# Side-chain changes in an antibody Fv against an archaeal plasmid stabilization protein

Target, a plasmid stabilization protein from Archaea: MKVYKGKIKKKITIKLIGDAEKAFRELNRIVGEEYIKGVTNSKEITLLGAISRIFDIISINPFYGENAKKDLIPAEYKQKYDASNLFIVDLPDYWRMVYTLESDEIEIIAFVLDIIDHKGYNKKFRFRKR

Starting Fv, numbered sequentially along each chain: VH: EVQLVESGGGLVRPGRSLRLSCTVSGFDLDEYAMSWVRQAPGKGLEWISFIFSEFAGSTKEYAASVKGRFTISRDDSKNIAYLQMNSLKTEDTAVYYCTRDVGRKWLFYRVIGFGVWGQGTTVTVSS VL: DIQMTQSPSSLSASVGDRVTITCRTSQDINNRLAWYQQKPGKAPKLLIFDAKNLETGVPSRFSGSGSGTVFTLTISSLQPEDFAAYYCQQYFKGPLTFGQGTRLEIK

This is the structural model for those sequences.
Amino acid sequence: MKVYKGKIKKKITIKLIGDAEKAFRELNRIVGEEYIKGVTNSKEITLLGAISRIFDIISINPFYGENAKKDLIPAEYKQKYDASNLFIVDLPDYWRMVYTLESDEIEIIAFVLDIIDHKGYNKKFRFRKR
Amino acid sequence: EVQLVESGGGLVRPGRSLRLSCTVSGFDLDEYAMSWVRQAPGKGLEWISFIFSEFAGSTKEYAASVKGRFTISRDDSKNIAYLQMNSLKTEDTAVYYCTRDVGRKWLFYRVIGFGVWGQGTTVTVSS
Amino acid sequence: DIQMTQSPSSLSASVGDRVTITCRTSQDINNRLAWYQQKPGKAPKLLIFDAKNLETGVPSRFSGSGSGTVFTLTISSLQPEDFAAYYCQQYFKGPLTFGQGTRLEIK
Repeated sequence: MKVYKGKIKKKITIKLIGDAEKAFRELNRIVGEEYIKGVTNSKEITLLGAISRIFDIISINPFYGENAKKDLIPAEYKQKYDASNLFIVDLPDYWRMVYTLESDEIEIIAFVLDIIDHKGYNKKFRFRKR
Repeated sequence: EVQLVESGGGLVRPGRSLRLSCTVSGFDLDEYAMSWVRQAPGKGLEWISFIFSEFAGSTKEYAASVKGRFTISRDDSKNIAYLQMNSLKTEDTAVYYCTRDVGRKWLFYRVIGFGVWGQGTTVTVSS
Repeated sequence: DIQMTQSPSSLSASVGDRVTITCRTSQDINNRLAWYQQKPGKAPKLLIFDAKNLETGVPSRFSGSGSGTVFTLTISSLQPEDFAAYYCQQYFKGPLTFGQGTRLEIK
């Protein structure tokens, strides 16, 4: 995976796949129903807003998340997504976003793999700190 | 270029049905909320219905004046949105516009305003 | 339902004038307000969204202001092509609602 090179910037793309895509769609669906009911404050609204802001950040700096050591990458990400690296971002209420970077000479793609709560994160990252 | 083209309008008698189509080009329909807005002759704009992006579960809402009679839908693979109008009344006589929401990247539930409009199709309901 | 009341219902002005159209809402709408222009026989065109944001391709003589329950559309130097009806619209919550419209005539 190529590192960001300063003056000449690669095109950066964010794609949600797998469990992250499902969680993201469900979050958008819930907030949409809240919108129809006139709800303006909720945990879901806060979480979706935070995710959107992080996507804006990653679109400029794809290395924003905390890079997990390769030995500590849970096997399920390697098996399910063939991920060779992981980046982790803290979200409100102890949620986490997990993504992997793939790049070539002209672009970097951030594949978002998971958007999970504290319990799900601890289960998948048994020996990880907060 | 981004375009919306309505079709299916015409003259119908009260109690009958029509289906309006909105064919889109120049963008991926699946990322956007879509609405129908009508304008009776000499009157102002009236919002009828919206449907959210499929990424937000394609949730629908209707104005009270049409709820239970009109159904909005979308076929994103064909880039077409629809308005099924049943039990038509004379007060449904109007120009019907389809509209695309401005949209906000990653916030697929959100309605922000109607950034793209079709030319309209006329529905006349009379005996 | 959120009621939207525009004032004035109509007005006449000369080329070069500064024109202000007001939209009042029955409750706070968190700046989720759009302004549209509609010329006779044409579809509406979005001018302003989120109360103050100018849509791409809209001339800079148009501006939006206000917050809470009172919003204004301003045309700083009226041009002949600005003859149209103007509508505000809230999208804070459903059902979405439009103002009754303001007809602007150029003298």

Nothing was measured in a laboratory: every structure and outcome here is a computed prediction.

1. The first variant changed VH phenylalanine 55 to leucine in CDR-H2, where the ring lay against target Arg25. With leucine in place, the binder was predicted to underperform the baseline, which at this point was the starting design. Leucine only grazed target Arg25 and Asn28, although VH Lys105 gained a backbone hydrogen bond to target Ser52. A flat ring probably covered the arginine better than a branched side chain could.

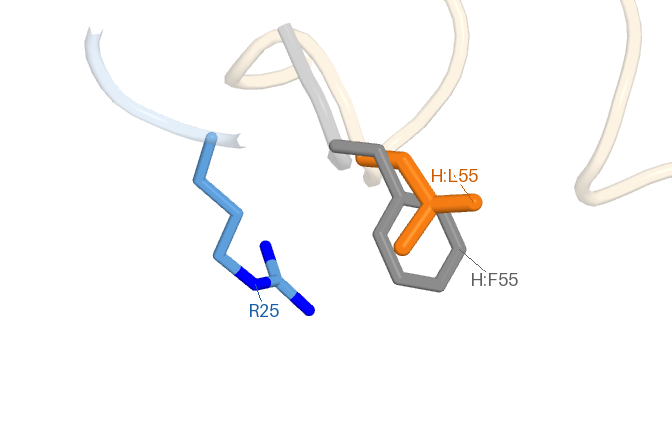
VH phenylalanine 55 to leucine beside target Arg25, with the old side chain gray, the new one orange and the target blue. Only one of the repeated predictions is pictured each time, with dashes for its possible hydrogen bonds; some don't hold up in repeat predictions, and the text doesn't count them.

2. VH glutamate 54, which formed a salt bridge with target Arg25, was changed to aspartate. The change was about neutral for predicted binding and was not kept. The shorter acid preserved the bridge and added a backbone hydrogen bond to Arg25, while contacts around target Tyr35 and Ile36 shifted. Either acid appeared able to reach the arginine.

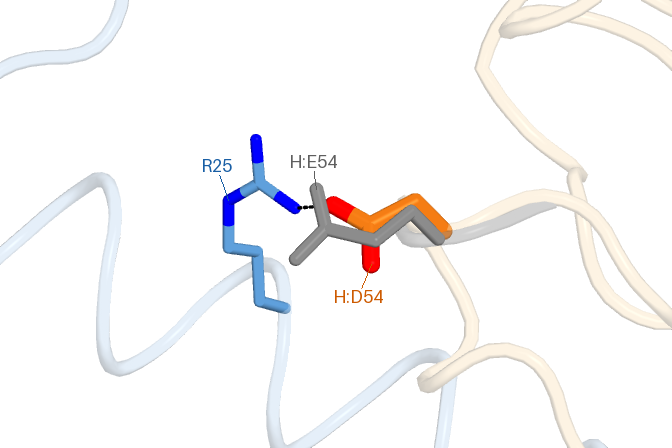
VH glutamate 54 to aspartate, with target Arg25.

3. In CDR-H3, VH tyrosine 109 rested on target Val31, Gly32 and Leu48 and was changed to proline. Predicted binding fell steeply. Proline touched the same residues and also target Asn28, but VH Trp106 lost target Leu16, VH Phe108 lost target Phe24, and VH Glu61 lost target Ile36. Proline restricts the backbone, and may have pulled the loop's aromatic residues out of position.

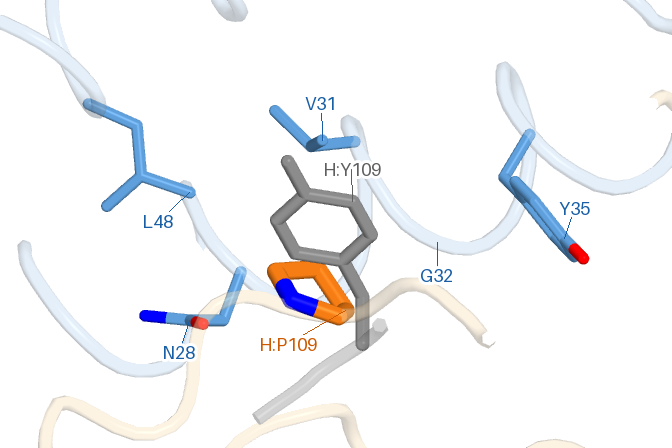
VH tyrosine 109 to proline, with target Asn28, Val31, Gly32, Tyr35 and Leu48.

4. VH phenylalanine 55, the ring against target Arg25, was changed to glutamate. The binder was predicted to hold the target far less firmly. No reliable bound arrangement emerged, so the new contacts could not be read. An acid might seem a natural partner for arginine, but it probably could not replace the ring's packing.

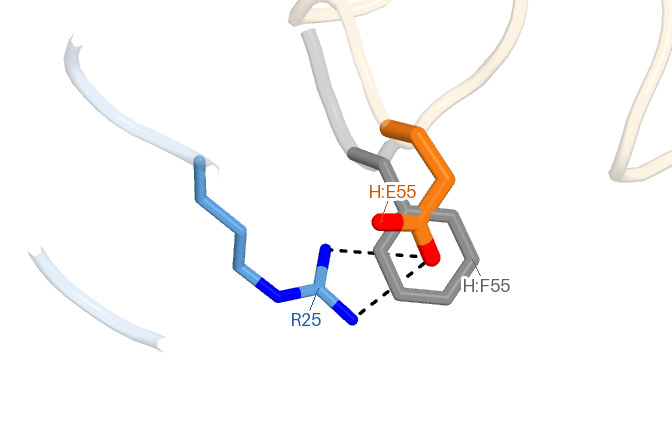
VH phenylalanine 55 to glutamate, with target Arg25.

5. VL proline 95, in CDR-L3, had no lasting contact with the target and was changed to histidine. The variant was expected to grip more tightly and became the baseline. Histidine made no lasting contact either, but its neighbors did: VL Phe92 reached target Gly38, VL Lys93 reached target Lys37, and VL Gly94 formed a main-chain hydrogen bond with target Ile36. Some VH packing on target Tyr35 and Ile36 was lost. Removing proline plausibly let CDR-L3 settle against the end of the target helix.

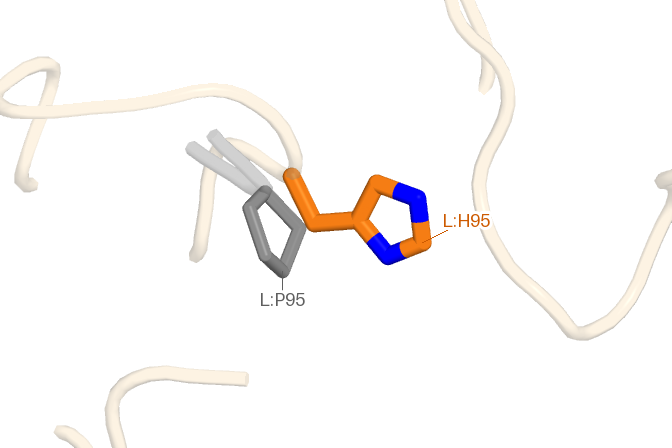
VL proline 95 to histidine, with no target residue near enough to be drawn.

6. VH phenylalanine 108 was changed to tyrosine. It had packed against target Phe24 and Asn28, with a backbone hydrogen bond to the latter. With tyrosine in place, the binder was predicted to outperform the baseline, and the change was carried forward. Those contacts all remained. VH Arg104 gained a hydrogen bond to target Ser52 and a salt bridge with target Asp56, and VH Trp106 gained a backbone hydrogen bond to target Asn28. The hydroxyl had no evident partner, so the benefit may have come from a repositioned CDR-H3.

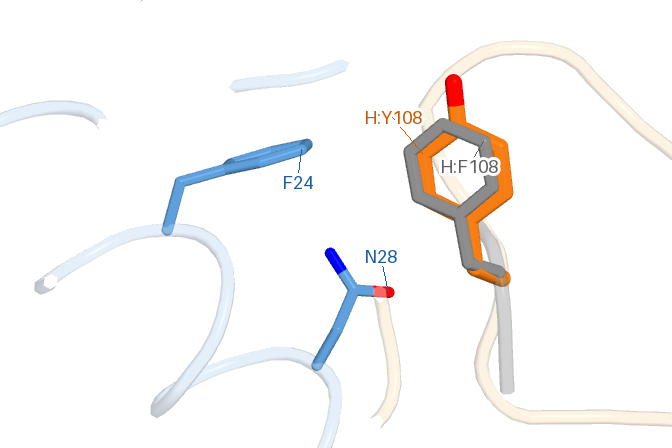
VH phenylalanine 108 to tyrosine, with target Phe24 and Asn28.

7. VH tryptophan 106 was changed to tyrosine. It had spanned target Ile14, Leu16, Phe24, Ser52 and Phe55, with a backbone hydrogen bond to target Asn28. The change hurt predicted binding. Tyrosine kept the four hydrophobic partners and hydrogen-bonded to the backbone of Ile14, but lost Ser52 and Asn28. VH Leu107 also left target Leu48, and two hydrogen bonds elsewhere disappeared. One ring probably filled this broad patch less well than two.

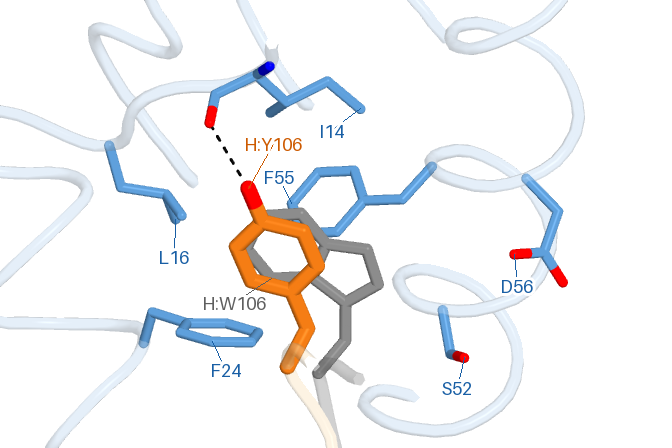
VH tryptophan 106 to tyrosine, with target Ile14, Leu16, Phe24, Ser52, Phe55 and Asp56.

8. VH phenylalanine 55, still lying against target Arg25, was changed to tyrosine. Predicted binding showed no clear movement, and the baseline stood. Tyrosine packed on the same arginine, though VH Arg104 lost its hydrogen bond to target Ser52. Taken with the leucine and glutamate variants, this suggested that the aromatic ring was what mattered.

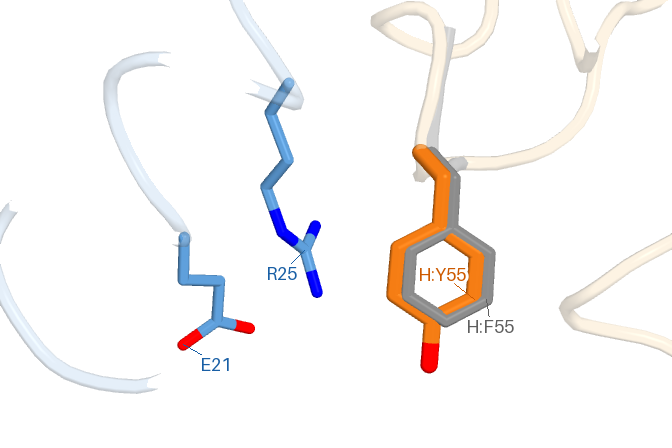
VH phenylalanine 55 to tyrosine, with target Glu21 and Arg25.

9. In CDR-L1, VL asparagine 30 just brushed target Thr40 and was changed to alanine. The binder was predicted to hold the target about as firmly, and the change was not kept. Alanine had no persistent contact, so the amide had probably contributed little.

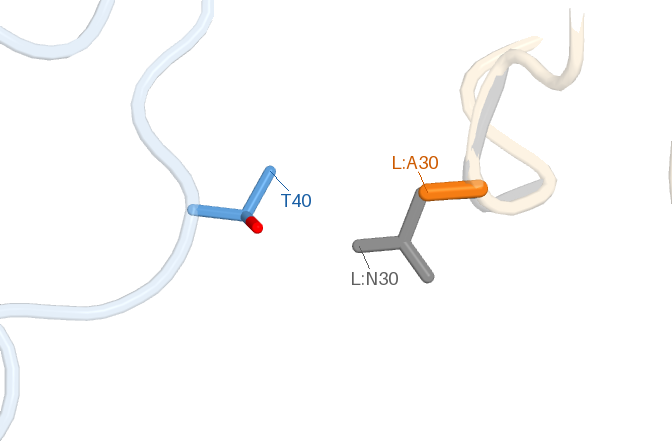
VL asparagine 30 to alanine, with target Thr40.

10. VH tyrosine 109, now resting on target Val31 and Leu48, was changed to glycine. The variant was expected to grip more tightly and became the baseline. Glycine made only glancing contact with target Asn28, Val31, Gly32 and Tyr35, so added packing did not explain the gain. Given the proline result, the position probably benefited from a backbone free to adapt to the target helix.

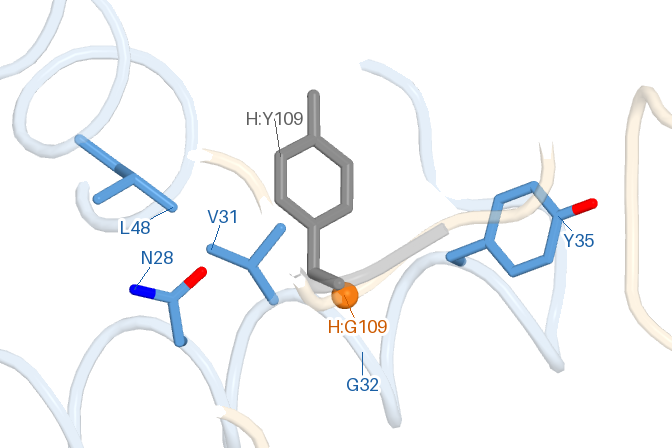
VH tyrosine 109 to glycine, with target Asn28, Val31, Gly32, Tyr35 and Leu48.

11. On this baseline, VH phenylalanine 55, which packed on target Arg25, was again changed to glutamate. The binder was predicted to underperform by a wide margin. Glutamate lay against target Phe24 and formed no salt bridge with Arg25. VH Phe52 lost target Gly32 and Ile36 to VH Thr59, and VH Trp106 lost its hydrogen bond to target Asn28. Losing the ring seemed to displace CDR-H2, and a second negative charge beside VH Glu54 may have added to the cost.

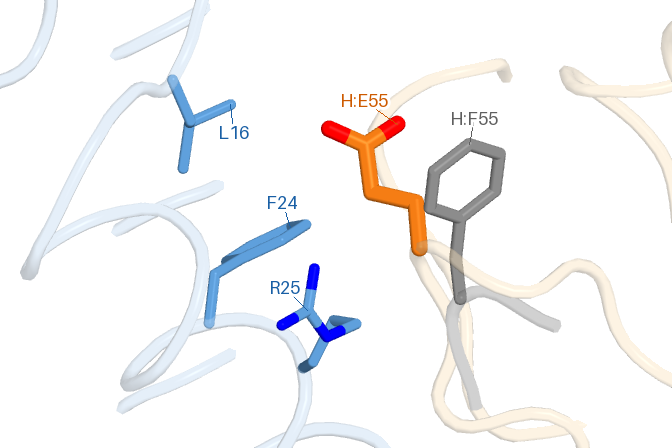
VH phenylalanine 55 to glutamate, with target Leu16, Phe24 and Arg25.

12. VH tryptophan 106, covering target Ile14, Leu16, Phe24, Ser52 and Phe55, was changed to histidine. The change weakened predicted binding. Histidine reached only Phe24 and Phe55, and the backbone hydrogen bond to target Asn28 was gone. As with tyrosine, a smaller and more polar ring appeared to leave the patch underfilled.

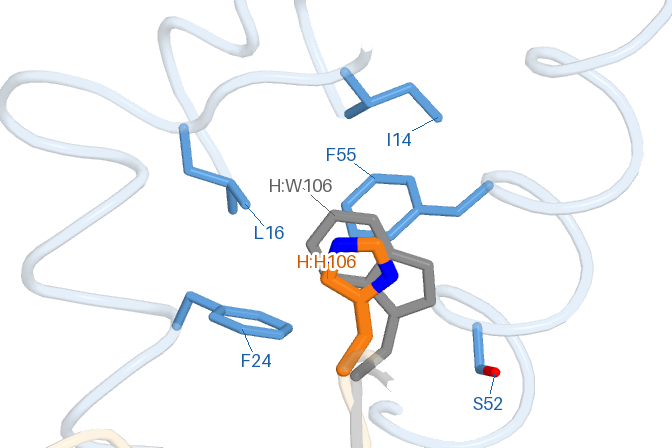
VH tryptophan 106 to histidine, with target Ile14, Leu16, Phe24, Ser52 and Phe55.

13. VL phenylalanine 92, which touched target Gly38 and Thr40, was changed to tryptophan. Predicted binding stayed about level, and the baseline was retained. Tryptophan kept only Thr40. The main-chain hydrogen bond of VL Gly94 moved from target Ile36 to Tyr35, and VL Lys93 left target Lys37. The larger ring seemed to rearrange contacts without net benefit.

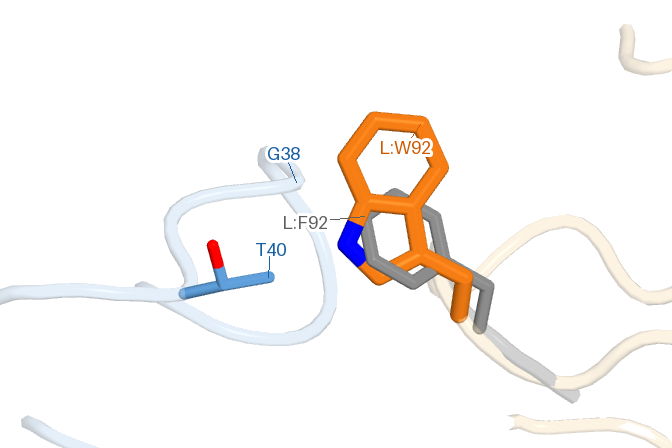
VL phenylalanine 92 to tryptophan, with target Gly38 and Thr40.

14. VH glutamate 54, salt-bridged to target Arg25, was changed to tyrosine. The binder was predicted to hold the target about as firmly, and glutamate was retained. Tyrosine packed against Arg25 and hydrogen-bonded to it. These contacts apparently made up for the bridge, so a negative charge did not seem essential.

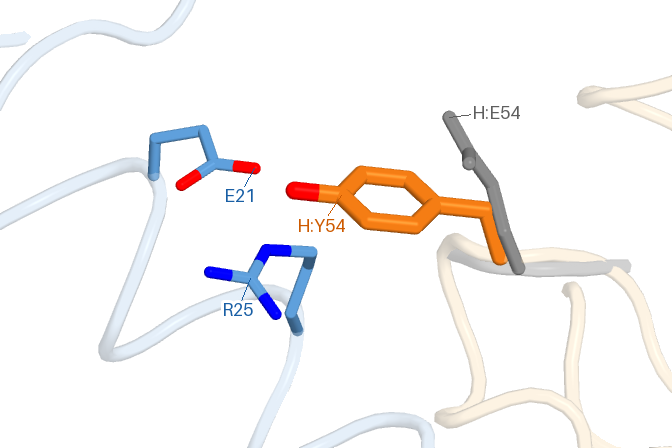
VH glutamate 54 to tyrosine, with target Glu21 and Arg25.

15. In CDR-H3, VH leucine 107 packed against target Leu48 and Ser52 and was changed to histidine. The variant was expected to grip far more loosely. Histidine lost Leu48 and only skimmed target Ser52 and Asp56. CDR-H2 contacts shifted too: VH Phe50 and Phe52 both lost target Ile36, and Phe52 also lost target Gly32. A polar ring was probably a poor substitute for a hydrophobic anchor that helped to seat the whole binder.

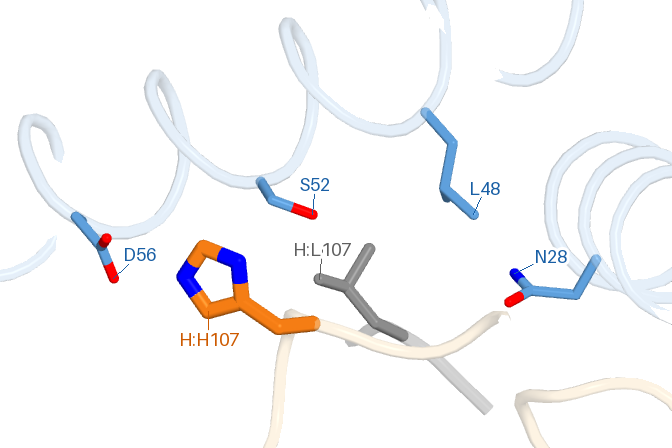
VH leucine 107 to histidine, with target Asn28, Leu48, Ser52 and Asp56.

16. VL phenylalanine 92, against target Gly38 and Thr40, was changed to tyrosine. With tyrosine in place, the binder roughly matched the baseline in predicted binding, and the change was not kept. Like tryptophan, it touched only Thr40, suggesting that this site discriminated little among these rings.

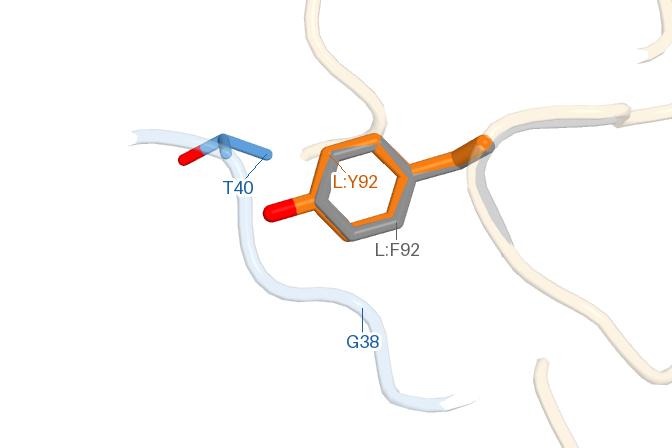
VL phenylalanine 92 to tyrosine, with target Gly38 and Thr40.

17. VH glutamate 54, paired with target Arg25, was again changed to aspartate. The change was about neutral for predicted binding, and the baseline stood. As before, aspartate kept the salt bridge and added a backbone hydrogen bond to Arg25, so the length of the acid appeared unimportant.

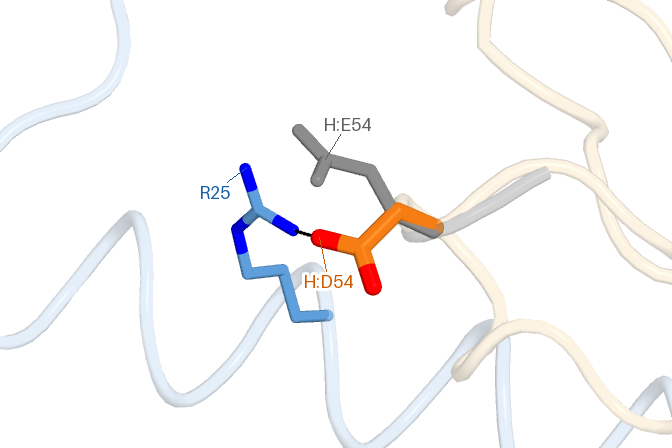
VH glutamate 54 to aspartate on the later baseline, with target Arg25.

The best design was variant 10, which combined VL proline 95 to histidine, VH phenylalanine 108 to tyrosine and VH tyrosine 109 to glycine. It was predicted to bind far better than the starting design, with a confidently modelled interface.

Final sequence: VH: EVQLVESGGGLVRPGRSLRLSCTVSGFDLDEYAMSWVRQAPGKGLEWISFIFSEFAGSTKEYAASVKGRFTISRDDSKNIAYLQMNSLKTEDTAVYYCTRDVGRKWLYGRVIGFGVWGQGTTVTVSS VL: DIQMTQSPSSLSASVGDRVTITCRTSQDINNRLAWYQQKPGKAPKLLIFDAKNLETGVPSRFSGSGSGTVFTLTISSLQPEDFAAYYCQQYFKGHLTFGQGTRLEIK

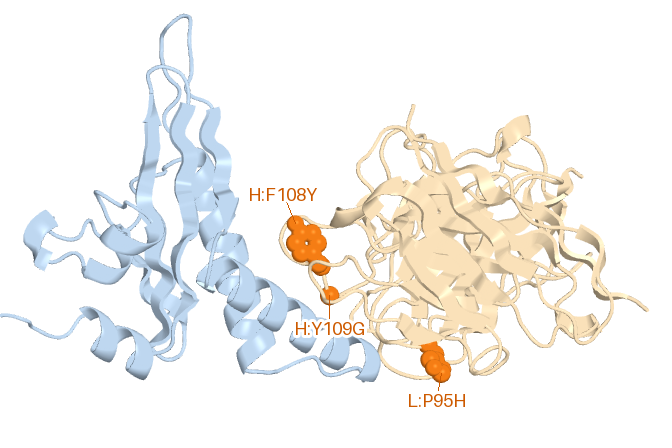
The final complex, with the target pale blue, the binder pale orange and the side chains that differ from the start as orange spheres.

The predictions favored a hydrophobic core supplied by CDR-H3: tryptophan at VH 106 over target Ile14, Leu16, Phe24 and Phe55, leucine at VH 107 against target Leu48 and Ser52, and tyrosine at VH 108 against target Phe24 and Asn28. Target Arg25 was best served by phenylalanine or tyrosine at VH 55, while VH 54 accepted either acid or tyrosine. VH Phe50, Phe52, Arg110 and Val111 gathered around target Tyr35, though none was varied. VL 92 accepted all three aromatic residues tried, and VL 30 mattered little.

The predictions also favored glycine at VH 109 and histidine over proline at VL 95, probably because each let its loop fit the target helix more closely. They weighed against smaller rings at VH 106, histidine at VH 107, proline at VH 109, and leucine or especially glutamate at VH 55.